# An antibody Fv against a bacterial DUF3791 domain-containing protein

The target, a bacterial DUF3791 domain-containing protein: MNKFESILFDYGRYVFVSVFRKAQEEERYEDCAVMRDIMQKYHIPCDTSLEDWRADLWRCGYLGDVAINNLSAYMVEALTRAGYSNS

The starting antibody Fv: VH: QVQLVESGGGVVQPGRSLRLSCAASGFTLSYDLNHWVRQAPGKGLEWVAVILADESRKSYIESVKGRFTISRDNSKNTLYLQMNSLRVEDTAVYYCALFIYKPDDIEFNWGQGTLVTVSS VL: DVVMTQSPLSLAVTLGQPASISCRSTQSLKSYKGNIRLNWFQQRPGQSPRRLIYKASNRASGVPDRFSGSESGTDFTLKISRVEAEDVGLYYCMQQRHYRVTFGQGTKVEIK

This is the structural model for those sequences.
Amino acid sequence: MNKFESILFDYGRYVFVSVFRKAQEEERYEDCAVMRDIMQKYHIPCDTSLEDWRADLWRCGYLGDVAINNLSAYMVEALTRAGYSNS
Amino acid sequence: QVQLVESGGGVVQPGRSLRLSCAASGFTLSYDLNHWVRQAPGKGLEWVAVILADESRKSYIESVKGRFTISRDNSKNTLYLQMNSLRVEDTAVYYCALFIYKPDDIEFNWGQGTLVTVSS
Amino acid sequence: DVVMTQSPLSLAVTLGQPASISCRSTQSLKSYKGNIRLNWFQQRPGQSPRRLIYKASNRASGVPDRFSGSESGTDFTLKISRVEAEDVGLYYCMQQRHYRVTFGQGTKVEIK
């Protein structure tokens, strides 16, 4: 499994798209190509928001506050797996 | 396969506004970088603006900051350039252009251009 | 911003003779993976630019083999081994190492 694909499965859409935005800001275009193809494969919109993620968790009966409180840790883990500096 | 069609150019007086459109087909704009590039008559190519995949992140050349706004409507797969407070020096053919990320390349595709003439 | 400087700005060439255009960048154009983000574009009279060369030396699809590109550090060269009448037009280098892309001034190629 590709490391970016594993980020999607381990941390969900919002974290994955946030890593993609980071790759684009840091001009890591080779990584952007891989991640864009993953987003197309799994039909993930680039504008996935924290609000969308919270709403999805709420619709499934999960209290999003617990997951959101862990979000910064998930981001650090995902950025580290991606090999990006600001992790 | 990728086609970009610019429209919205015309002749306007200084201080007026125009909105340029770029309709894309064969490609979804929202995943990649979208640019506007212009070419004044008899002059070279000049990058004008870019919008990143996150629509809140935009960049402009200094001469158009505060006057031009790049935007994208993902439901219409269309890129826009809102041009306010137009000046004679903004006269140019305006092209929309796309980065298309590949594993070992970045394609850069152009439209046919639309002419904007700013004159008294 | 990365400044791209082309030379010459105008070039008159006899049919069948070689032509050479240079381009210099104020910064390295290598990506994190070592890909050189330098392109050459051709703009024929009345047409949109089309890409001839990417990654400094790779011909784009459908581009004749008389076109070639080379690099040495931040210096880049486009060569046309034998100029044909259809090669008349403007030629630009462009860097896309950064999202704020920049172009050389352009080189006008004419047949003399």
């Amino acid at each position: 499994m590709n490391k970016f694909e594993s980020i999607l499965f381990d941390y969900g859409r919002y974290v994955f798209v946030s890593v993609f935005r980071k790759a684009q800001e840091e001009e890591r275009y080779e990584d952007c190509a891989v991640m864009r193809d993953i987003m197309q494969k799994y039909h993930i919109p680039c504008d996935t928001s924290l609000e969308d993620w919270r709403a999805d968790l709420w619709r499934c009966g999960y209290l999003g506050d617990v997951a959101i409180n862990n979000l910064s840790a998930y981001m650090v883990e995902a950025l580290t797996r991606a090999g990006y500096s600001n992790s | 396969q990728v086609q970009l069609v610019e429209s919205g150019g015309g002749v306007v007086q200084p201080g007026r506004s125009l909105r340029l459109s770029c309709a894309a087909s064969g490609f979804t704009l929202s995943y990649d970088l979208n640019h506007w590039v212009r070419q004044a008559p008899g002059k070279g190519l000049e990058w004008v603006a870019v919008i990143l995949a996150d629509e809140s992140r935009k960049s402009y050349i200094e001469s158009v900051k505060g006057r031009f706004t790049i935007s994208r409507d993902n439901s219409k797969n269309t890129l826009y350039l809102q041009m306010n407070s137009l000046r004679v020096e903004d006269t140019a053919v305006y092209y929309c252009a796309l980065f298309i990320y590949k594993p070992d390349d970045i394609e850069f595709n152009w439209g046919q251009g639309t002419l904007v003439t700013v004159s008294s | 911003d990365v400044v791209m400087t082309q030379s010459p700005l105008s070039l008159a060439v006899t049919l069948g003779q070689p032509a050479s255009i240079s381009c210099r960048s104020t910064q390295s154009l290598k990506s994190y993976k070592g890909n050189i983000r330098l392109n050459w574009f051709q703009q024929r009279p009345g047409q949109s630019p089309r890409r001839l060369i990417y990654k400094a030396s790779n011909r784009a699809s459908g581009v004749p083999d008389r076109f070639s590109g080379s690099e040495s550090g931040t210096d880049f060269t486009l060569k046309i081994s034998r100029v044909e009448a259809e090669d008349v037009g403007l030629y630009y280098c462009m860097q896309q190492r950064h999202y704020r892309v920049t172009f050389g001034q352009g080189t006008k190629v004419e047949i003399k």

The site covered a mostly helical stretch of the target from Phe20 to Gln40, with a short loop at Glu27 and Arg28, and a second loop from Ile44 to Asp47. Binder residues carry the prefix VH or VL, and unprefixed residues belong to the target. Numbering is sequential along each chain and follows no antibody scheme. All structures and binding outcomes here are predictions from modeled interfaces, not measurements.

Step 1. VH tyrosine 101 to glutamate, in CDR-H3, reduced predicted binding relative to the starting design. The change traded an aromatic ring for a negative charge, but neither version could be placed reliably on the target, so no contact explained the result.

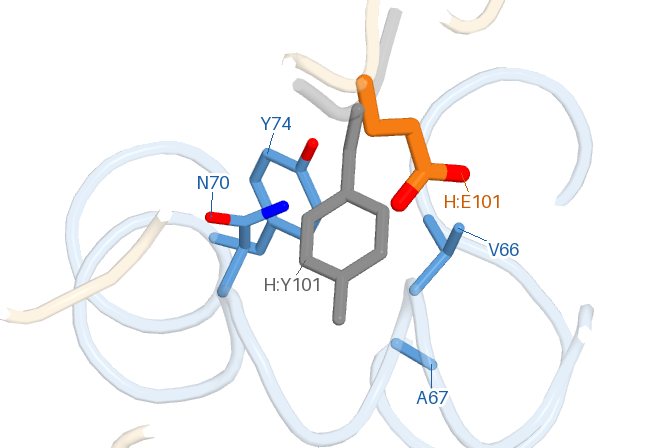
VH tyrosine 101 to glutamate near Val66, Ala67, Asn70 and Tyr74, with the old binder overlaid on the new pose, the old side chain gray, the new one orange and target residues blue. Throughout, dashed lines are the polar contacts of just the one model drawn; the description keeps to bonds found in a majority of the models.

Step 2. VH leucine 33 to phenylalanine in CDR-H1, together with VH arginine 57 to glutamine in CDR-H2, lowered predicted affinity. One enlarged a hydrophobic side chain and the other removed a positive charge. The binding mode was still uncertain, and the starting design remained the best design so far.

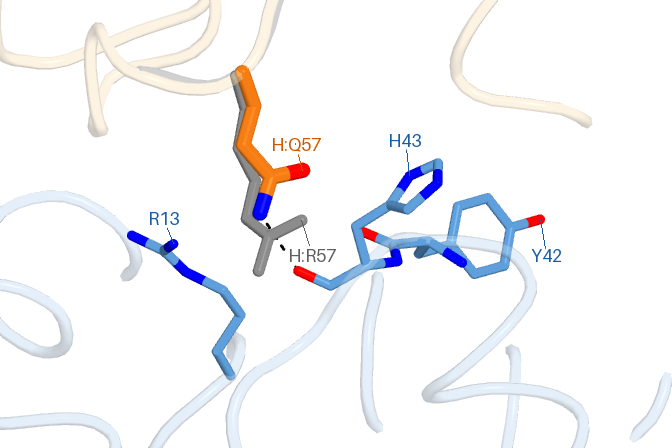
VH arginine 57 to glutamine near Arg13, Tyr42 and His43, with the old binder overlaid on the new pose.

Step 3. With VH proline 103 to arginine in CDR-H3 and VL tyrosine 32 to histidine in CDR-L1, predicted affinity rose sharply. A credible complex emerged, in which VH Arg103 lay against Val34 and VL His32 against Arg28. Replacing proline may have freed the loop backbone, and arginine may have suited this acid-rich surface, but the two changes were never separated. Both were carried forward.

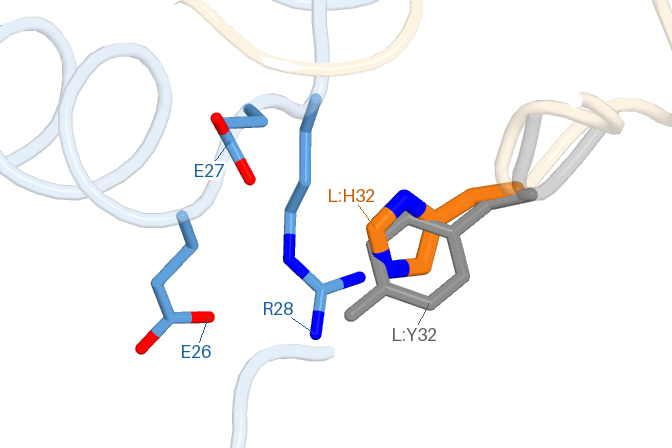
VL tyrosine 32 to histidine, with Glu26, Glu27 and Arg28.

Step 4. VH alanine 53 to arginine in CDR-H2, paired with VH isoleucine 106 to tyrosine in CDR-H3, was predicted to be very harmful. VH Ala53 had hydrogen-bonded to Gln24 through its backbone, and VH Ile106 had rested on Tyr29. The variant had no dependable placement. Both replacements were bulkier, so crowding at either position was plausible.

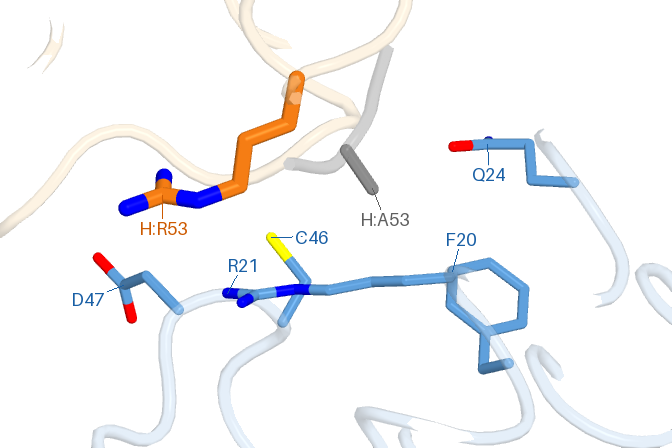
VH alanine 53 to arginine near Phe20, Arg21, Gln24 and Cys46, with the variant overlaid on the earlier pose.

Step 5. VH tyrosine 31 to asparagine, in CDR-H1, was expected to give a much weaker binder. The tyrosine had packed against Arg36, Met39, Gln40 and Cys46 and hydrogen-bonded to the backbone of Ile44, bridging a helix and the following loop. With asparagine, the complex could no longer be modeled with confidence. The shorter side chain probably could neither cover that surface nor reach the loop.

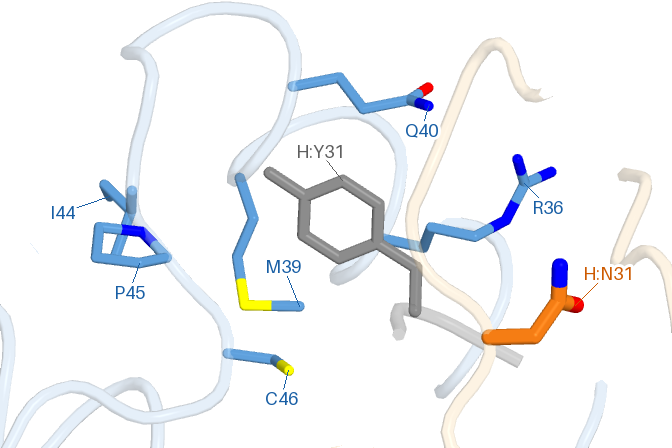
VH tyrosine 31 to asparagine near Arg36, Met39, Gln40, Ile44 and Cys46, with the variant overlaid on the earlier pose.

Step 6. After VH aspartate 32 to tyrosine in CDR-H1 and VL tyrosine 99 to arginine in CDR-L3, predicted affinity fell steeply. VH Asp32 had lain against Arg36 and formed a salt bridge with it. VL Tyr99 had packed against Glu27 and made backbone hydrogen bonds to Glu27 and Tyr29. No clear binding mode survived, and this pair alone could not show which change mattered.

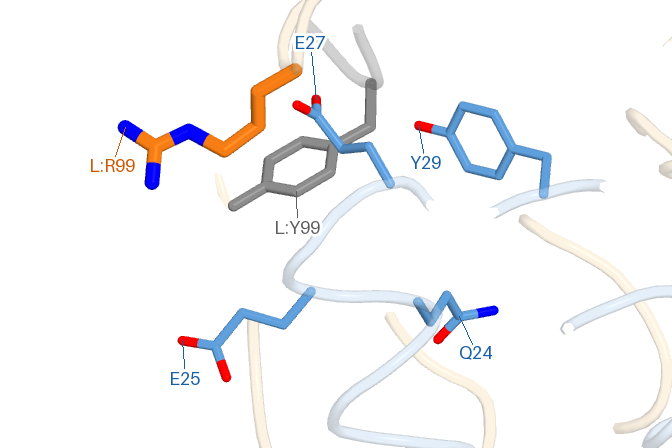
VL tyrosine 99 to arginine near Gln24, Glu25, Glu27 and Tyr29, with the variant overlaid on the earlier pose.

Step 7. VH aspartate 32 to glycine and VH isoleucine 106 to valine together greatly reduced predicted binding. Glycine removed the charge that had paired with Arg36, while valine shortened the side chain touching Tyr29. The variant's position on the target was unresolved. Losing the salt bridge was the more drastic chemical change, though valine may have contributed.

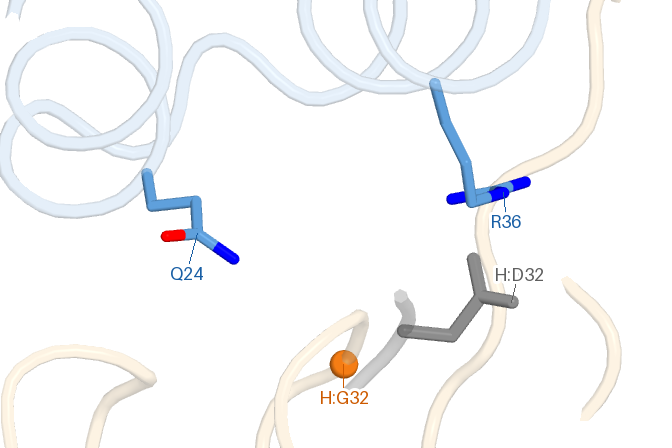
VH aspartate 32 to glycine, with Gln24 and Arg36.

Step 8. VH aspartate 32 to tyrosine, on its own, was predicted to be very harmful. Again no reliable complex formed, so this change was enough to account for the failure in step 6. With both a large and a minimal neutral replacement faring poorly, the simplest inference was that Arg36 needed an acidic partner here.

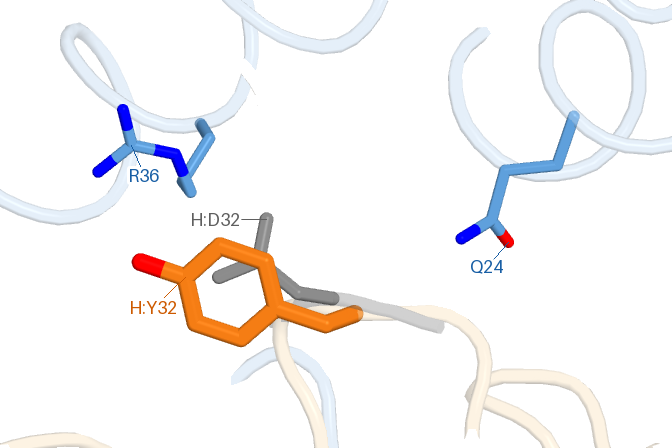
VH aspartate 32 to tyrosine, with Gln24 and Arg36.

Step 9. VH aspartate 54 to serine in CDR-H2, with VH tyrosine 101 to phenylalanine, improved predicted binding. VH Ser54 touched Arg21 as the aspartate had. VH Phe101 kept the tyrosine's packing against Tyr29, Cys32 and Ala33 and added Gln24. Elsewhere, the VH Tyr31 backbone gained a hydrogen bond to Gln24, and VL His32 gained one to Arg28. A ring without a hydroxyl may have settled better on this largely nonpolar patch, although the serine could have shared the credit. This became the best design so far.

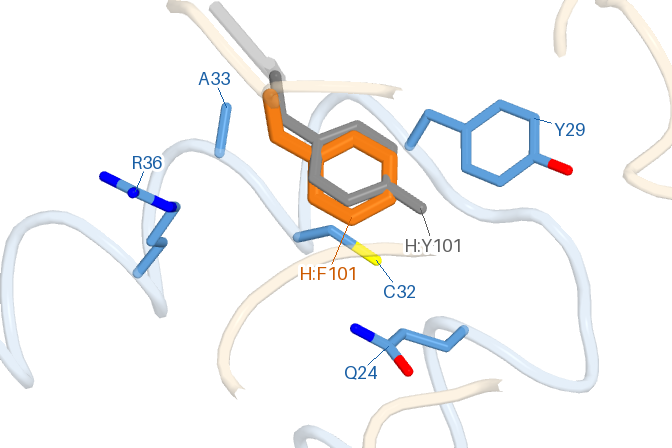
VH tyrosine 101 to phenylalanine, with Gln24, Tyr29, Cys32, Ala33 and Arg36.

Step 10. Predicted affinity dropped sharply with VL arginine 97 to tyrosine, in CDR-L3. The arginine had only grazed Glu27 and Tyr29, and the tyrosine made no consistent contact. The binder shifted, losing the VH Tyr31 backbone bond to Gln24 and the packing of VH Phe101 against Gln24 and Cys32. A positive charge near Glu27 may have helped orient the Fv despite so little direct contact.

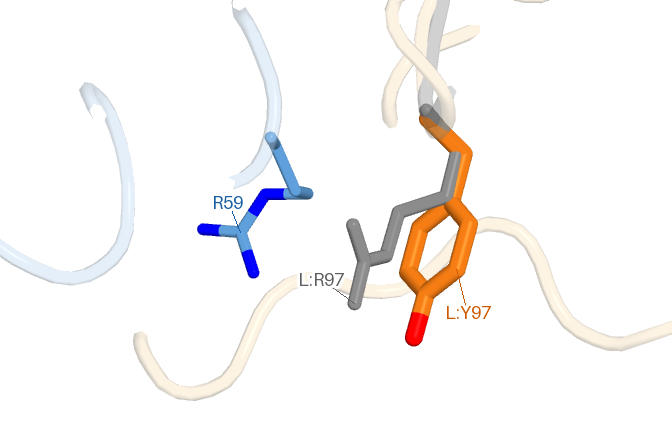
VL arginine 97 to tyrosine near Arg59, with the old binder overlaid on the new pose.

Step 11. The variant with VH alanine 53 to lysine and VL arginine 97 to aspartate was expected to be a far weaker binder. It could not be placed with any certainty. Lysine put a long side chain where the backbone had bonded to Gln24, and aspartate reversed the charge near Glu27. Crowding and repulsion were both plausible, echoing steps 4 and 10.

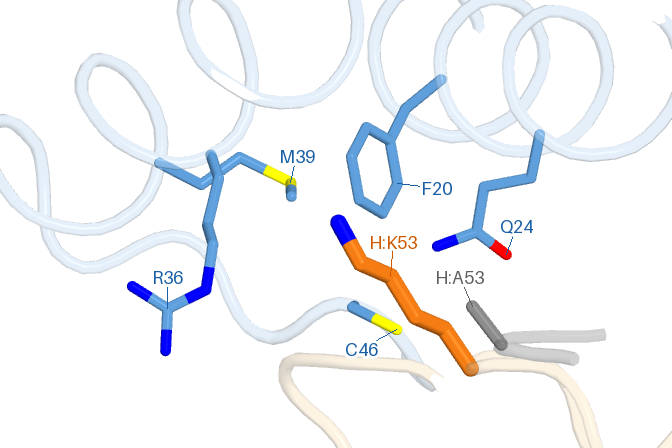
VH alanine 53 to lysine near Phe20, Gln24, Arg36, Met39 and Cys46, with the variant overlaid on the earlier pose.

Step 12. VH phenylalanine 101 to tyrosine, combined with VL glutamine 96 to lysine in CDR-L3, strongly reduced predicted binding. VH Tyr101 still met Tyr29, Cys32 and Ala33, but hydrogen-bonded to Gln24 instead of packing against it. VL Lys96 merely brushed Tyr29, as the glutamine had. VH Ala53 gained contact with Phe20, while VH Tyr31 lost its backbone bond to Gln24, VH Leu33 left Gln24 and VH Leu52 left Glu25. The hydroxyl may have disturbed the fit around Gln24, but the lysine could not be ruled out.

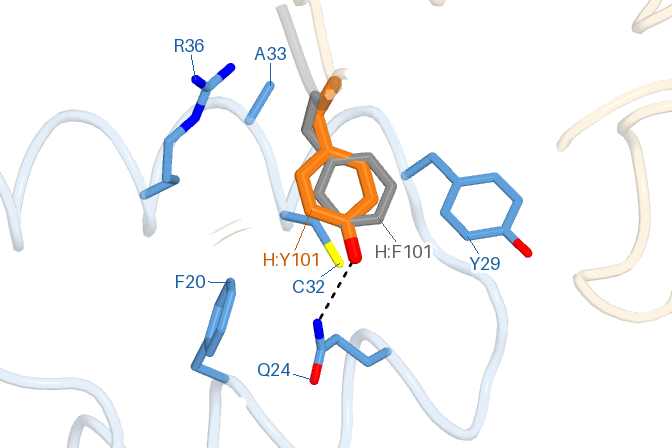
VH phenylalanine 101 to tyrosine, with Phe20, Gln24, Tyr29, Cys32 and Ala33.

Step 13. VH leucine 52 to tyrosine in CDR-H2 and VL tyrosine 99 to serine were together predicted to be harmful. VH Tyr52 kept the contact with Gln24 but not Glu25. VL Ser99 kept both backbone hydrogen bonds but no longer packed against Glu27. The VH Phe101 backbone gained a bond to Arg36 and VL Arg97 a salt bridge with Glu27. These apparently did not offset the losses, which included VH Phe101 against Gln24 and the VL His32 bond to Arg28.

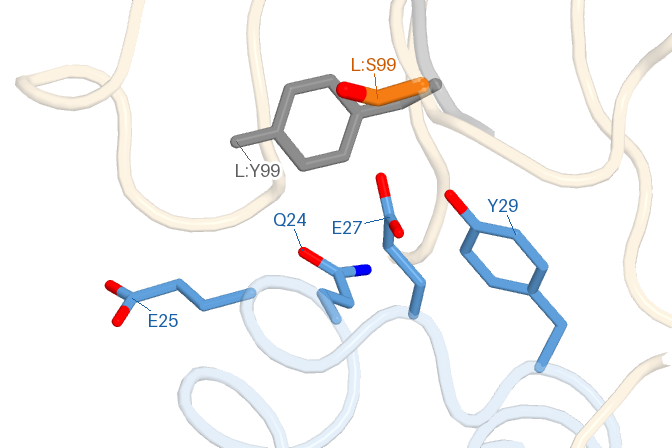
VL tyrosine 99 to serine, with Gln24, Glu25, Glu27 and Tyr29.

Step 14. With VL tyrosine 99 to serine alone, predicted affinity fell a long way. The backbone bonds to Glu27 and Tyr29 persisted, but the packing against Glu27 disappeared and the binder moved. VH Tyr31 lost its backbone bond to Gln24, VH Phe101 its packing there, and VL His32 its bond to Arg28. The ring therefore seemed to brace the wider interface. The milder loss in step 13 suggested that VH Tyr52 had partly compensated.

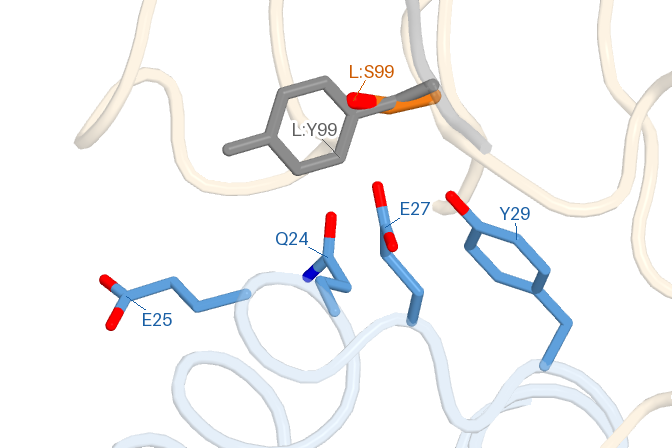
VL tyrosine 99 to serine as a single change, with Gln24, Glu25, Glu27 and Tyr29.

Step 15. VH serine 54 to tryptophan left predicted binding essentially unchanged. Both side chains lay against Arg21. Contacts appeared between VH Ala53 and Phe20, VH Phe99 and Tyr29, and VH Arg103 and Val34. Meanwhile VH Tyr31 lost its backbone bond to Gln24, and VH Leu33 and VH Leu52 lost their packing against Gln24 and Glu25, respectively. The position seemed to have room for bulk without rewarding it, and serine was kept.

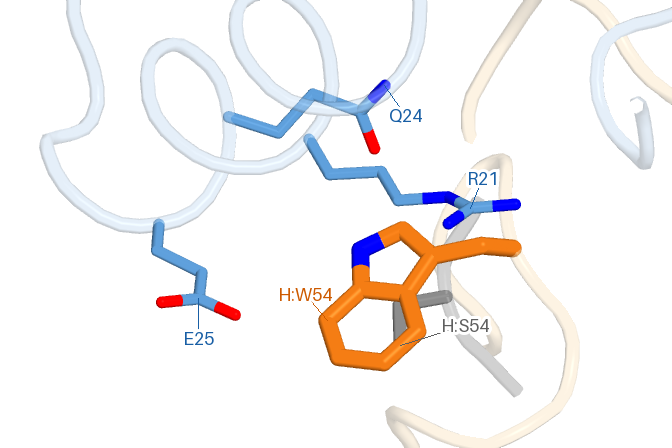
VH serine 54 to tryptophan, with Arg21, Gln24 and Glu25.

Step 16. VL serine 31 to aspartate in CDR-L1, along with VL tyrosine 99 to histidine, was expected to make a much weaker binder. The modeled complex became unreliable. VL Ser31 had hydrogen-bonded to Glu30, which would probably repel an aspartate, and histidine offered a smaller, more polar ring to Glu27. Either change could have been responsible.

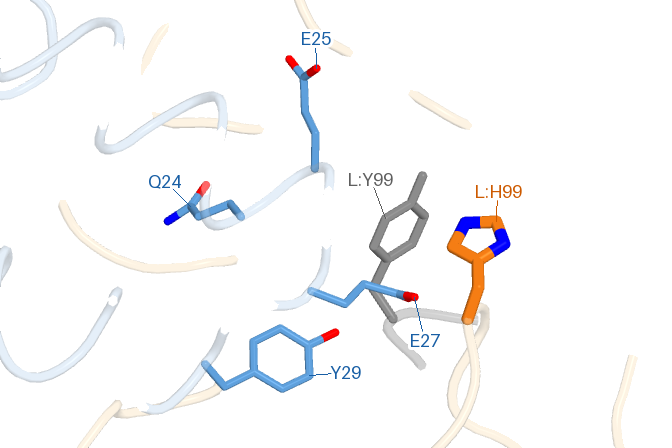
VL tyrosine 99 to histidine near Gln24, Glu25, Glu27 and Tyr29, with the variant overlaid on the earlier pose.

Step 17. VH phenylalanine 101 to tryptophan severely reduced predicted binding. The phenylalanine had sat among Gln24, Tyr29, Cys32 and Ala33, whereas the tryptophan variant found no well-defined placement. The double ring was probably too large for that space, consistent with a snug site that may also have disfavored tyrosine's hydroxyl.

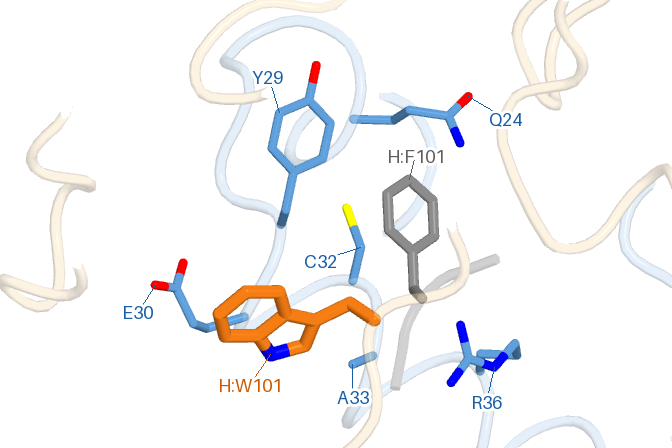
VH phenylalanine 101 to tryptophan, with Gln24, Tyr29, Cys32, Ala33 and Arg36.

Step 18. VH phenylalanine 99 to leucine, in CDR-H3, was predicted to be helpful. The phenylalanine had made no lasting contact with the target, while the leucine packed against Tyr29. A smaller, more flexible hydrophobic side chain may have fitted better beside that ring. The change was kept.

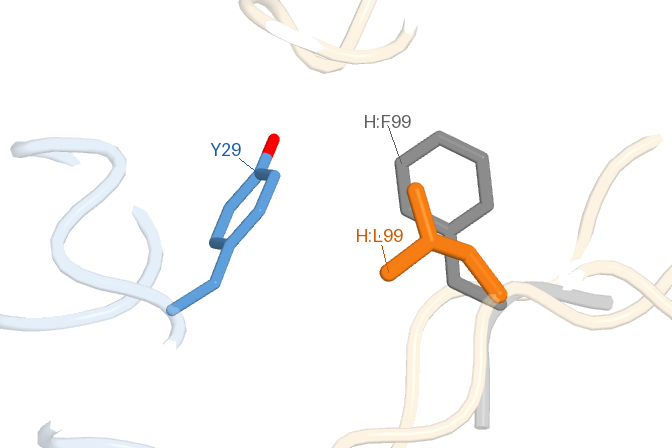
VH phenylalanine 99 to leucine, with Tyr29.

The design from step 18 was the best overall. It differed from the start at VH Ser54, VH Leu99, VH Phe101, VH Arg103 and VL His32. Its predicted binding was far better than the starting design's, although confidence in its modeled interface was only moderate.

The final design: VH: QVQLVESGGGVVQPGRSLRLSCAASGFTLSYDLNHWVRQAPGKGLEWVAVILASESRKSYIESVKGRFTISRDNSKNTLYLQMNSLRVEDTAVYYCALLIFKRDDIEFNWGQGTLVTVSS VL: DVVMTQSPLSLAVTLGQPASISCRSTQSLKSHKGNIRLNWFQQRPGQSPRRLIYKASNRASGVPDRFSGSESGTDFTLKISRVEAEDVGLYYCMQQRHYRVTFGQGTKVEIK

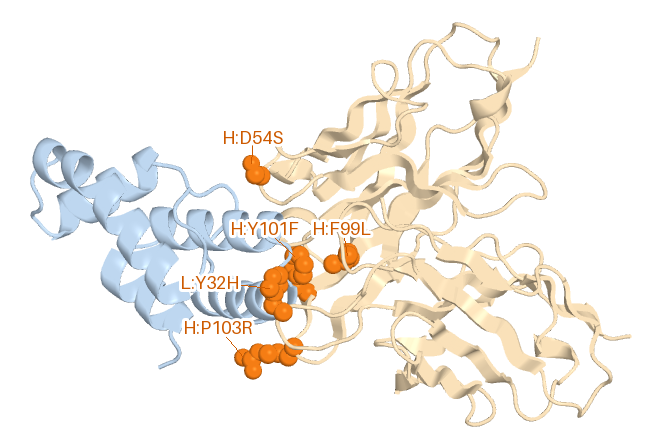
The whole final complex, with the target pale blue, the binder pale orange and the side chains that differ from the start as orange spheres.

The predictions favored a hydrophobic cluster around Tyr29, made of VH Leu33, VH Leu99, VH Phe101 and VH Ile106. Leucine suited VH 99, and phenylalanine suited VH 101, where it also covered Gln24, Cys32 and Ala33. Beside this cluster, the models favored tyrosine at VH 31 to reach from Arg36 to the Ile44 loop, an acid at VH 32 for Arg36, and tyrosine at VL 99 against Glu27.

The target's acids were met by basic or hydrogen-bonding side chains. In the final model, VH Arg57 paired with Glu25, VH Arg103 with Asp37, VL Arg97 with Glu27 and VL Arg37 with Glu30. VL Ser31 and VL Asn35 also hydrogen-bonded to Glu30, VL His98 to Glu27, and VL His32 to Arg28. Of these, only VL Arg97 was changed on its own.

VH 54 accepted both serine and tryptophan. The predictions argued against tryptophan at VH 101, tyrosine at VL 97, shrinking VH Tyr31 or VL Tyr99, and removing the charge at VH 32. On the weaker evidence of paired changes, they also discouraged long basic side chains at VH 53 and acids at VL 31 or VL 97, facing Glu30 and Glu27.